Engineer: The target is a bacterial transcriptional repressor, possibly a single domain of it.

Target sequence: MAATSAHRVSTGERINADAKPGRLQKALENRRVRLTRQRRAILQVMDSAERHLDAGAILDRAQKIDSRVHRVTVYRTIDLLKRYGLIDELDLLHLRGDQHYYESHGPRDHIHVACLRCGKVREFESSLFEQMKAQIERDCNLKITVTRTEIGGYCESCRK

Starting minibinder sequence: SFERNADIFIRLVERLFYLERKLRENPFDRRLRREYERLRRIVQRLRRYYDRILFPEEVAADQ

The predicted pose of the binder on its target:
Amino acid sequence: MAATSAHRVSTGERINADAKPGRLQKALENRRVRLTRQRRAILQVMDSAERHLDAGAILDRAQKIDSRVHRVTVYRTIDLLKRYGLIDELDLLHLRGDQHYYESHGPRDHIHVACLRCGKVREFESSLFEQMKAQIERDCNLKITVTRTEIGGYCESCRK
Amino acid sequence: SFERNADIFIRLVERLFYLERKLRENPFDRRLRREYERLRRIVQRLRRYYDRILFPEEVAADQ
Repeated sequence: MAATSAHRVSTGERINADAKPGRLQKALENRRVRLTRQRRAILQVMDSAERHLDAGAILDRAQKIDSRVHRVTVYRTIDLLKRYGLIDELDLLHLRGDQHYYESHGPRDHIHVACLRCGKVREFESSLFEQMKAQIERDCNLKITVTRTEIGGYCESCRK
Repeated sequence: SFERNADIFIRLVERLFYLERKLRENPFDRRLRREYERLRRIVQRLRRYYDRILFPEEVAADQ
């Protein structure tokens, strides 16, 4: 995770500052949503994440940026982003009870691979999946607008 | 208290997300739609309540 550094941003003086506006922040600003300091901290965490985060991880990281971030603030921000279709909630396999993971929509679809015993989720990318989607569009005469691909199994430590 | 109500809000939002998924799968299920609409109204009231507490600058700027 390379983009977790927090830097002070002056009024326009640091066009090339280490922090850059992320996809989620730009999308909300384009919708004229007013952003408090607390919400900006949450968005910075979510935009910098390379992988899915649960709400607890988002809270912990956001509090390092702005200690006033509260758990409700995180959930309200997640709720807002979901209403706008900017993130997706991972509810893989329904085996882990109340643990929910959140990720922004990225340029490539991921395949989610979950262990059915311990509940760990990994992201898997493959050009073969992209080729399969292209074949489906050709052979089934449709434009794919959504995919949700989950693979469940047992990781090495849980296979017995 | 504030923390207990926050836990309730979070559970209700997660329930609402679940019902939205179920309605995408079963869009004409009348029981699901009624439950969703009832919960949506409750959650919307809580959203506005927490926005005033957590984001007062955002709410005040709209007035």

Analyst: The structures and binding effects discussed here are a model's predictions, not measurements.

Engineer: In the first trial, would Phe17Trp hurt how this binder sticks to the target?

Analyst: No, it's predicted to help. The starting design has no reliable pose, whereas Trp17, on the binder's first helix, rests against target Tyr75, Ile78, Asp79, Lys82 and Tyr102 and hydrogen-bonds to Asp79. Its larger ring and NH donor, which phenylalanine lacks, probably anchor the helix. This variant becomes the parent for the next trial.

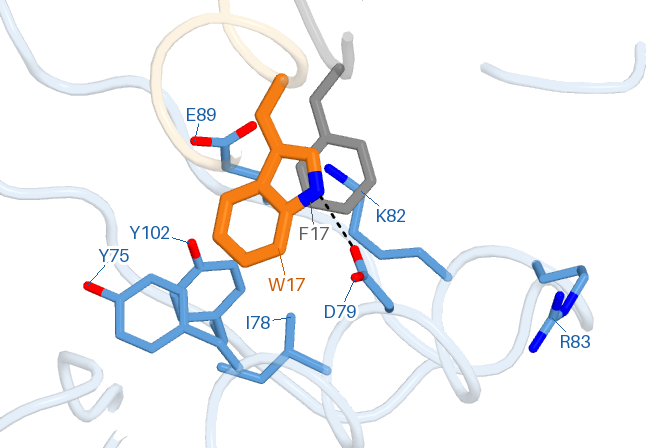
Phe17Trp with target Tyr75, Asp79, Lys82 and Tyr102, showing the old side chain in gray, the new one in orange and target residues in blue. Dashes in these pictures mark polar contacts in a single prediction; the text counts only contacts that most of the models share.

Engineer: Up, down or flat: how does Glu3Gln + Ala6His + Glu20Leu + Tyr50Glu affect binding?

Analyst: Down, by prediction, and the pose changes. In the first helix, Gln3 leaves target His70 for Thr36, Arg37 and Gln38, His6 lands on Thr36 and Thr73, and Leu20 gives up a salt bridge to Lys82. In the second, Glu50 trades contact with target Val72 for salt bridges to Arg39 and Arg76. No single substitution can be blamed, and the parent stays.

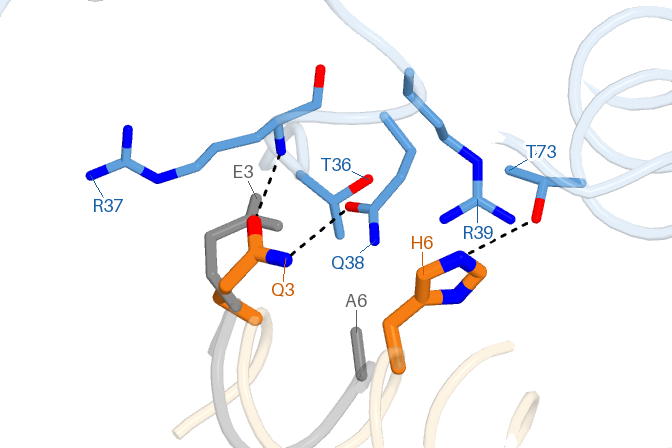
Glu3Gln and Ala6His with target Thr36, Arg37, Gln38 and Thr73, the old binder overlaid on the new pose.

Engineer: If the parent acquires Arg47Gly, which way would binding move?

Analyst: Sharply upward, most likely. Arg47, on the second helix, forms a salt bridge with target Asp79 but also presses against Arg76, another positive charge. Glycine only grazes Arg76. The pose shifts, with binder Glu3 gaining a backbone hydrogen bond to target Arg71, while binder Phe55 and Glu58 lose target Arg39. Relief from repulsion and crowding probably outweighs the losses. This is the new parent.

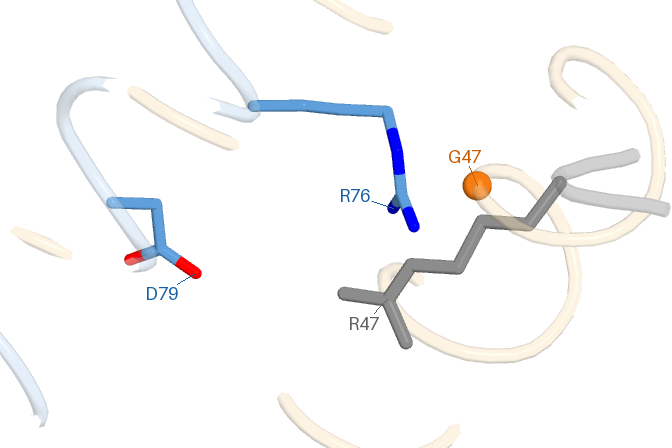
Arg47Gly with target Arg76 and Asp79.

Engineer: Is binding preserved with Ala6Ile?

Analyst: No, it's predicted to fall. Ala6 brushes target His70, Arg71 and Val72. Isoleucine sits against Val72, but binder Phe2 and Glu3 lose their contacts with His70, and Glu3 its backbone hydrogen bond to Arg71. The extra bulk may wedge the start of the helix away. Ala6 stays.

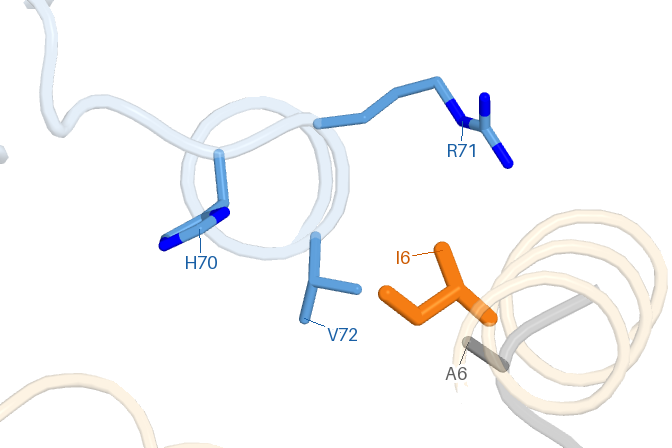
Ala6Ile with target His70, Arg71 and Val72.

Engineer: Would Phe55Tyr hurt binding?

Analyst: No, it should help. Phe55, in the loop after the second helix, lies against target Thr36, Gln38 and Thr73. Tyrosine exchanges Thr36 for Arg68 and adds hydrogen bonds to Thr73 and the backbone of Arg68 and His70. Binder Glu57 also gains a salt bridge to target Arg68. The hydroxyl seems well suited to this polar site, and Tyr55 joins the parent.

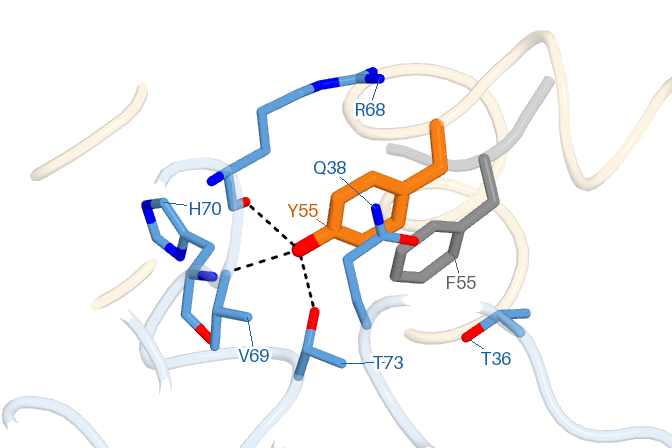
Phe55Tyr with target Gln38, Arg68, His70 and Thr73.

Engineer: Up, down or flat for Glu25Arg?

Analyst: Flat, in the model. Neither side chain at this first-helix position holds a steady contact with the target, which may be why reversing the charge matters little. Binder Arg21 newly touches target Asp91, without evident benefit. The parent is unchanged.

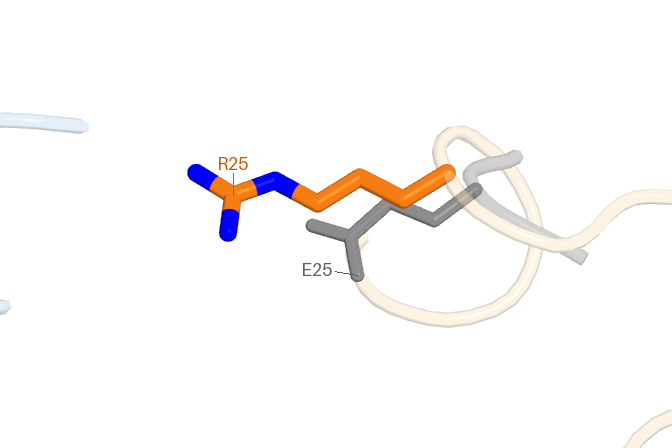
Glu25Arg, with no target residue near enough to draw.

Engineer: Suppose the parent takes Val13Lys. Where does binding go?

Analyst: Steeply downward, most likely. Val13, on the first helix, only skims target Tyr75, yet with lysine no reliable pose emerges. A long, charged side chain may not fit between the helix and the target, though that slight contact can't establish the cause. Val13 is kept.

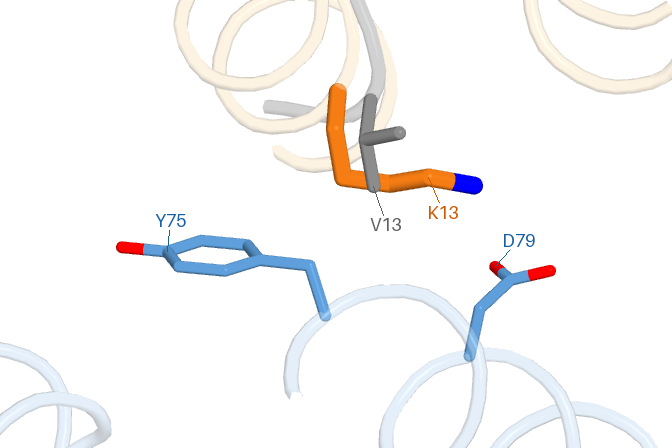
Val13Lys with target Tyr75 and Asp79.

Engineer: Does binding hold up with Ala6Leu?

Analyst: No, it's expected to weaken. Leucine makes fuller contact with target His70 and Val72 than alanine does, but binder Phe2 and Glu3 lose the same interactions as with isoleucine. Two differently branched side chains giving one result suggests that size is the problem. Ala6 remains.

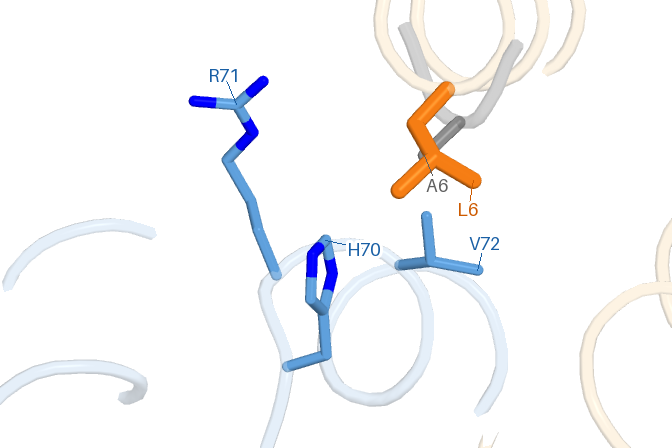
Ala6Leu with target His70, Arg71 and Val72.

Engineer: Would Glu14Tyr hurt?

Analyst: No, likely no real effect. Glu14, on the first helix, already touches and hydrogen-bonds to target Tyr75. Tyrosine does both and also reaches His100, but that extra contact apparently adds little. The parent stays.

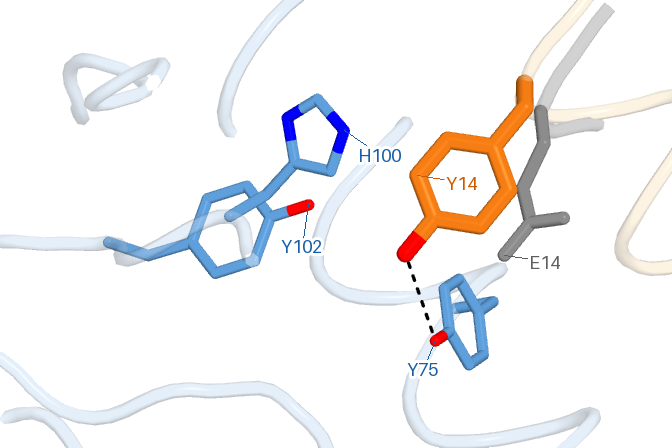
Glu14Tyr with target Tyr75, His100 and Tyr102.

Engineer: Up, down or flat for Glu3Lys + Ile10Val + Arg24Gln + Arg40Lys?

Analyst: Far down, by prediction. Lys3 loses glutamate's hydrogen bond to target His70, along with its salt bridge and backbone hydrogen bond to Arg71. On the second helix, Lys40 loses a salt bridge to target Asp79 and contact with Arg83. Val10 still meets target Arg71 and Tyr75, and Gln24 removes a like charge near Arg148. The losses at binder positions 3 and 40 are plausible causes, but neither is isolated. None of these is kept.

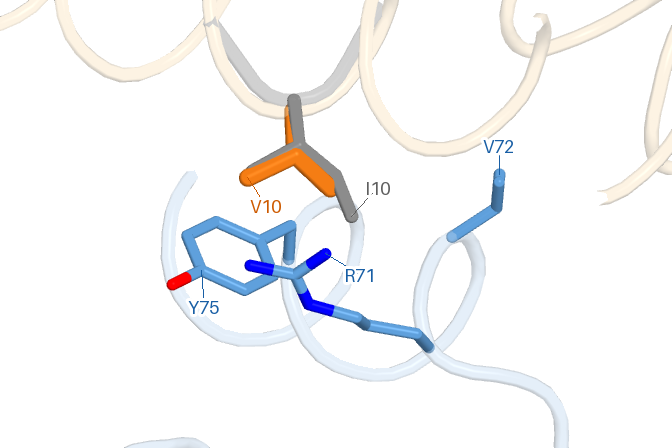
Ile10Val with target Arg71, Val72 and Tyr75.

Engineer: If the parent acquires Asp7Phe + Trp17Lys + Arg24Trp + Ala61Ser, which way does binding move?

Analyst: Far downward, most likely, with no reliable pose left. In the parent, Asp7 pairs with target Arg71, Trp17 covers the patch around Tyr75, Arg24 lies near Arg148, and Ala61, on the third helix, grazes Arg34. Losing the tryptophan is the natural suspect, since introducing it first settled the pose, but the other substitutions could contribute. The parent stands.

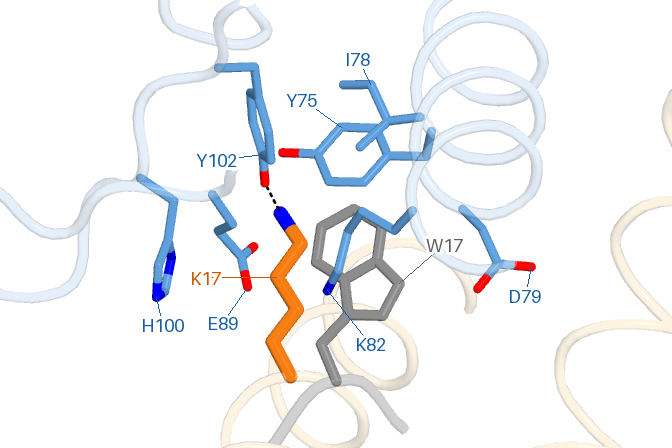
Trp17Lys with target Tyr75, Ile78, Asp79, Lys82 and Tyr102.

Engineer: Is binding preserved with Asp7Ala?

Analyst: Yes, essentially, in the model. Alanine drops the salt bridge to target Arg71, and binder Glu3 loses its links to that arginine too, while binder Ile10 gains contact with target Val72. The new packing may compensate, or these charge pairs may contribute little. The parent retains Asp7.

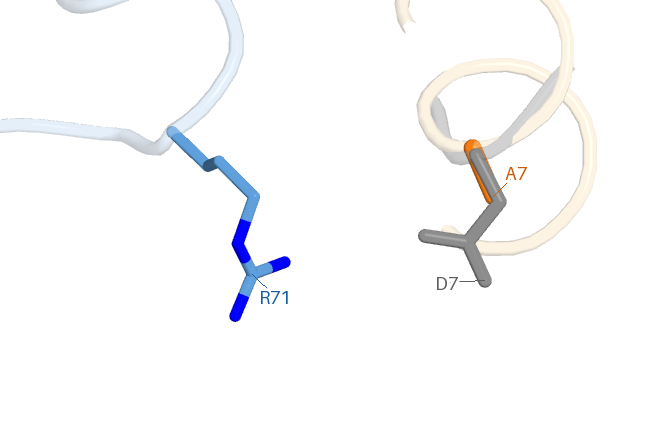
Asp7Ala with target Arg71.

Engineer: Would Phe9His hurt binding?

Analyst: Yes, it's predicted to hurt. Phe9, on the first helix, lies against target Val72 and Arg76, whereas histidine keeps only Val72. Binder Glu14 also loses its hydrogen bond to target Tyr75, and new contacts from binder Ile10 and Glu58 don't make up the difference. The smaller, more polar ring probably covers this surface less well. Phe9 stays.

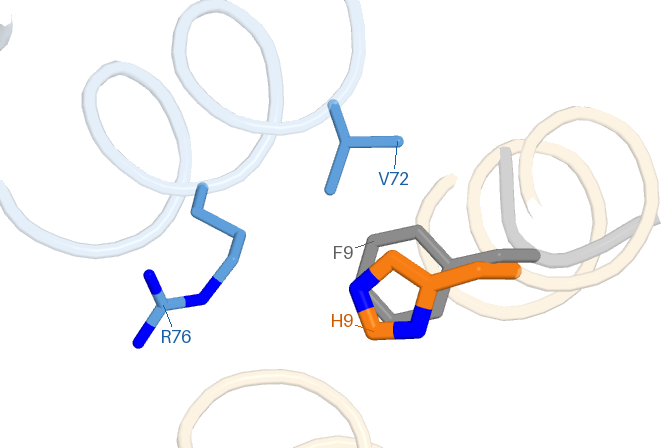
Phe9His with target Val72 and Arg76.

Engineer: Up, down or flat for Glu14Tyr + Glu25Arg + Tyr50Leu + Glu58Tyr?

Analyst: Up, by prediction. Tyr14 again adds target His100, and Arg25 has no steady partner. Leu50 keeps tyrosine's contact with target Val72, which binder Leu54 now touches as well. On the third helix, Tyr58 still meets target Thr36 and gains a hydrogen bond to Gln38, giving up Arg37 and a backbone hydrogen bond to Arg34. The first two substitutions were flat alone, so the gain probably comes from Leu50, Tyr58 or the combination. All four enter the parent.

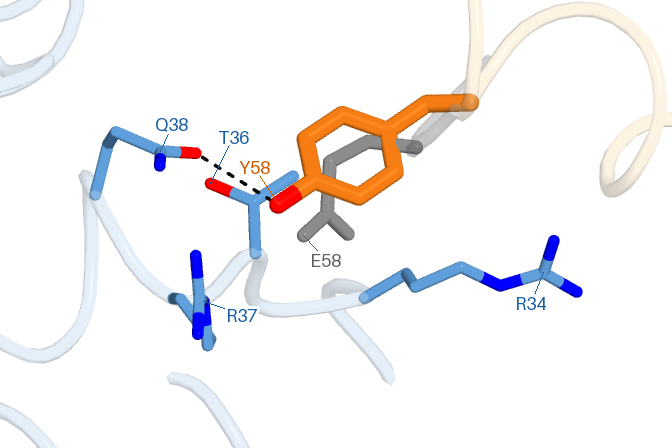
Glu58Tyr with target Arg34, Thr36, Arg37 and Gln38.

Engineer: If this parent acquires Gln44Tyr, where would binding go?

Analyst: Probably nowhere. Gln44, on the second helix, has only glancing contact with target Arg76, Asp79 and Arg83, and tyrosine finds no lasting partner. Little seems to be at stake, and Gln44 stays.

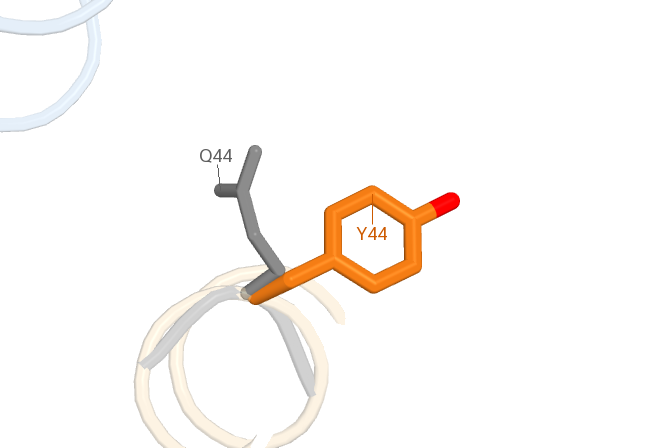
Gln44Tyr, with the old binder overlaid on the new pose and no target residue near enough to draw.

Engineer: Is binding preserved with Asp62Met?

Analyst: Yes, it's expected to be about the same. Asp62, near the binder's end, forms a salt bridge with target Arg34, which methionine merely brushes. A charge pair at this edge may be worth little in water. The parent keeps Asp62.

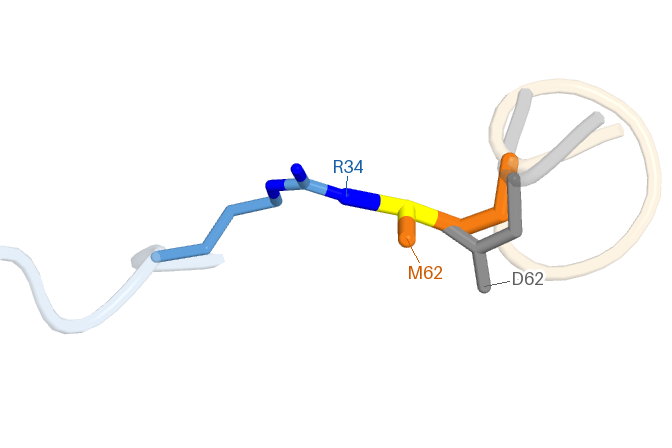
Asp62Met with target Arg34, the old binder overlaid on the new pose.

Engineer: Which design comes out best overall?

Analyst: The one carrying Glu14Tyr + Phe17Trp + Glu25Arg + Arg47Gly + Tyr50Leu + Phe55Tyr + Glu58Tyr. It is predicted to bind far better than the start, with a confidently modelled interface.

Final sequence: SFERNADIFIRLVYRLWYLERKLRRNPFDRRLRREYERLRRIVQRLGRYLDRILYPEYVAADQ

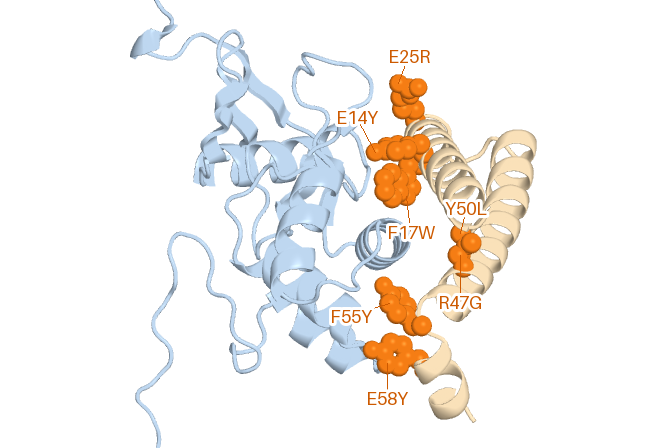
The final complex, with the target in pale blue, the binder in pale orange and side chains that differ from the start as orange spheres.

Engineer: What does this target want from a binder?

Analyst: The predictions favor aromatic anchors along the target helix running from Arg71 to Arg83. Binder Trp17 supplies a broad ring and a hydrogen bond to target Asp79, while binder Phe9 covers target Val72 and Arg76. Binder Tyr55 adds a ring and hydroxyl near target Arg68, His70 and Thr73. They also favor small residues where the fit seems close: alanine at binder position 6, and glycine over arginine at 47, facing target Arg76.

Binder Glu3, Ile10, Arg40, Leu50 and Tyr58 look worth keeping, although they were only changed in groups. Binder positions 7, 14, 25, 44 and 62 tolerate the single substitutions tried. The predictions argue against bulk at binder position 6, histidine at 9, lysine at 13 and a positive charge pressed against target Arg76.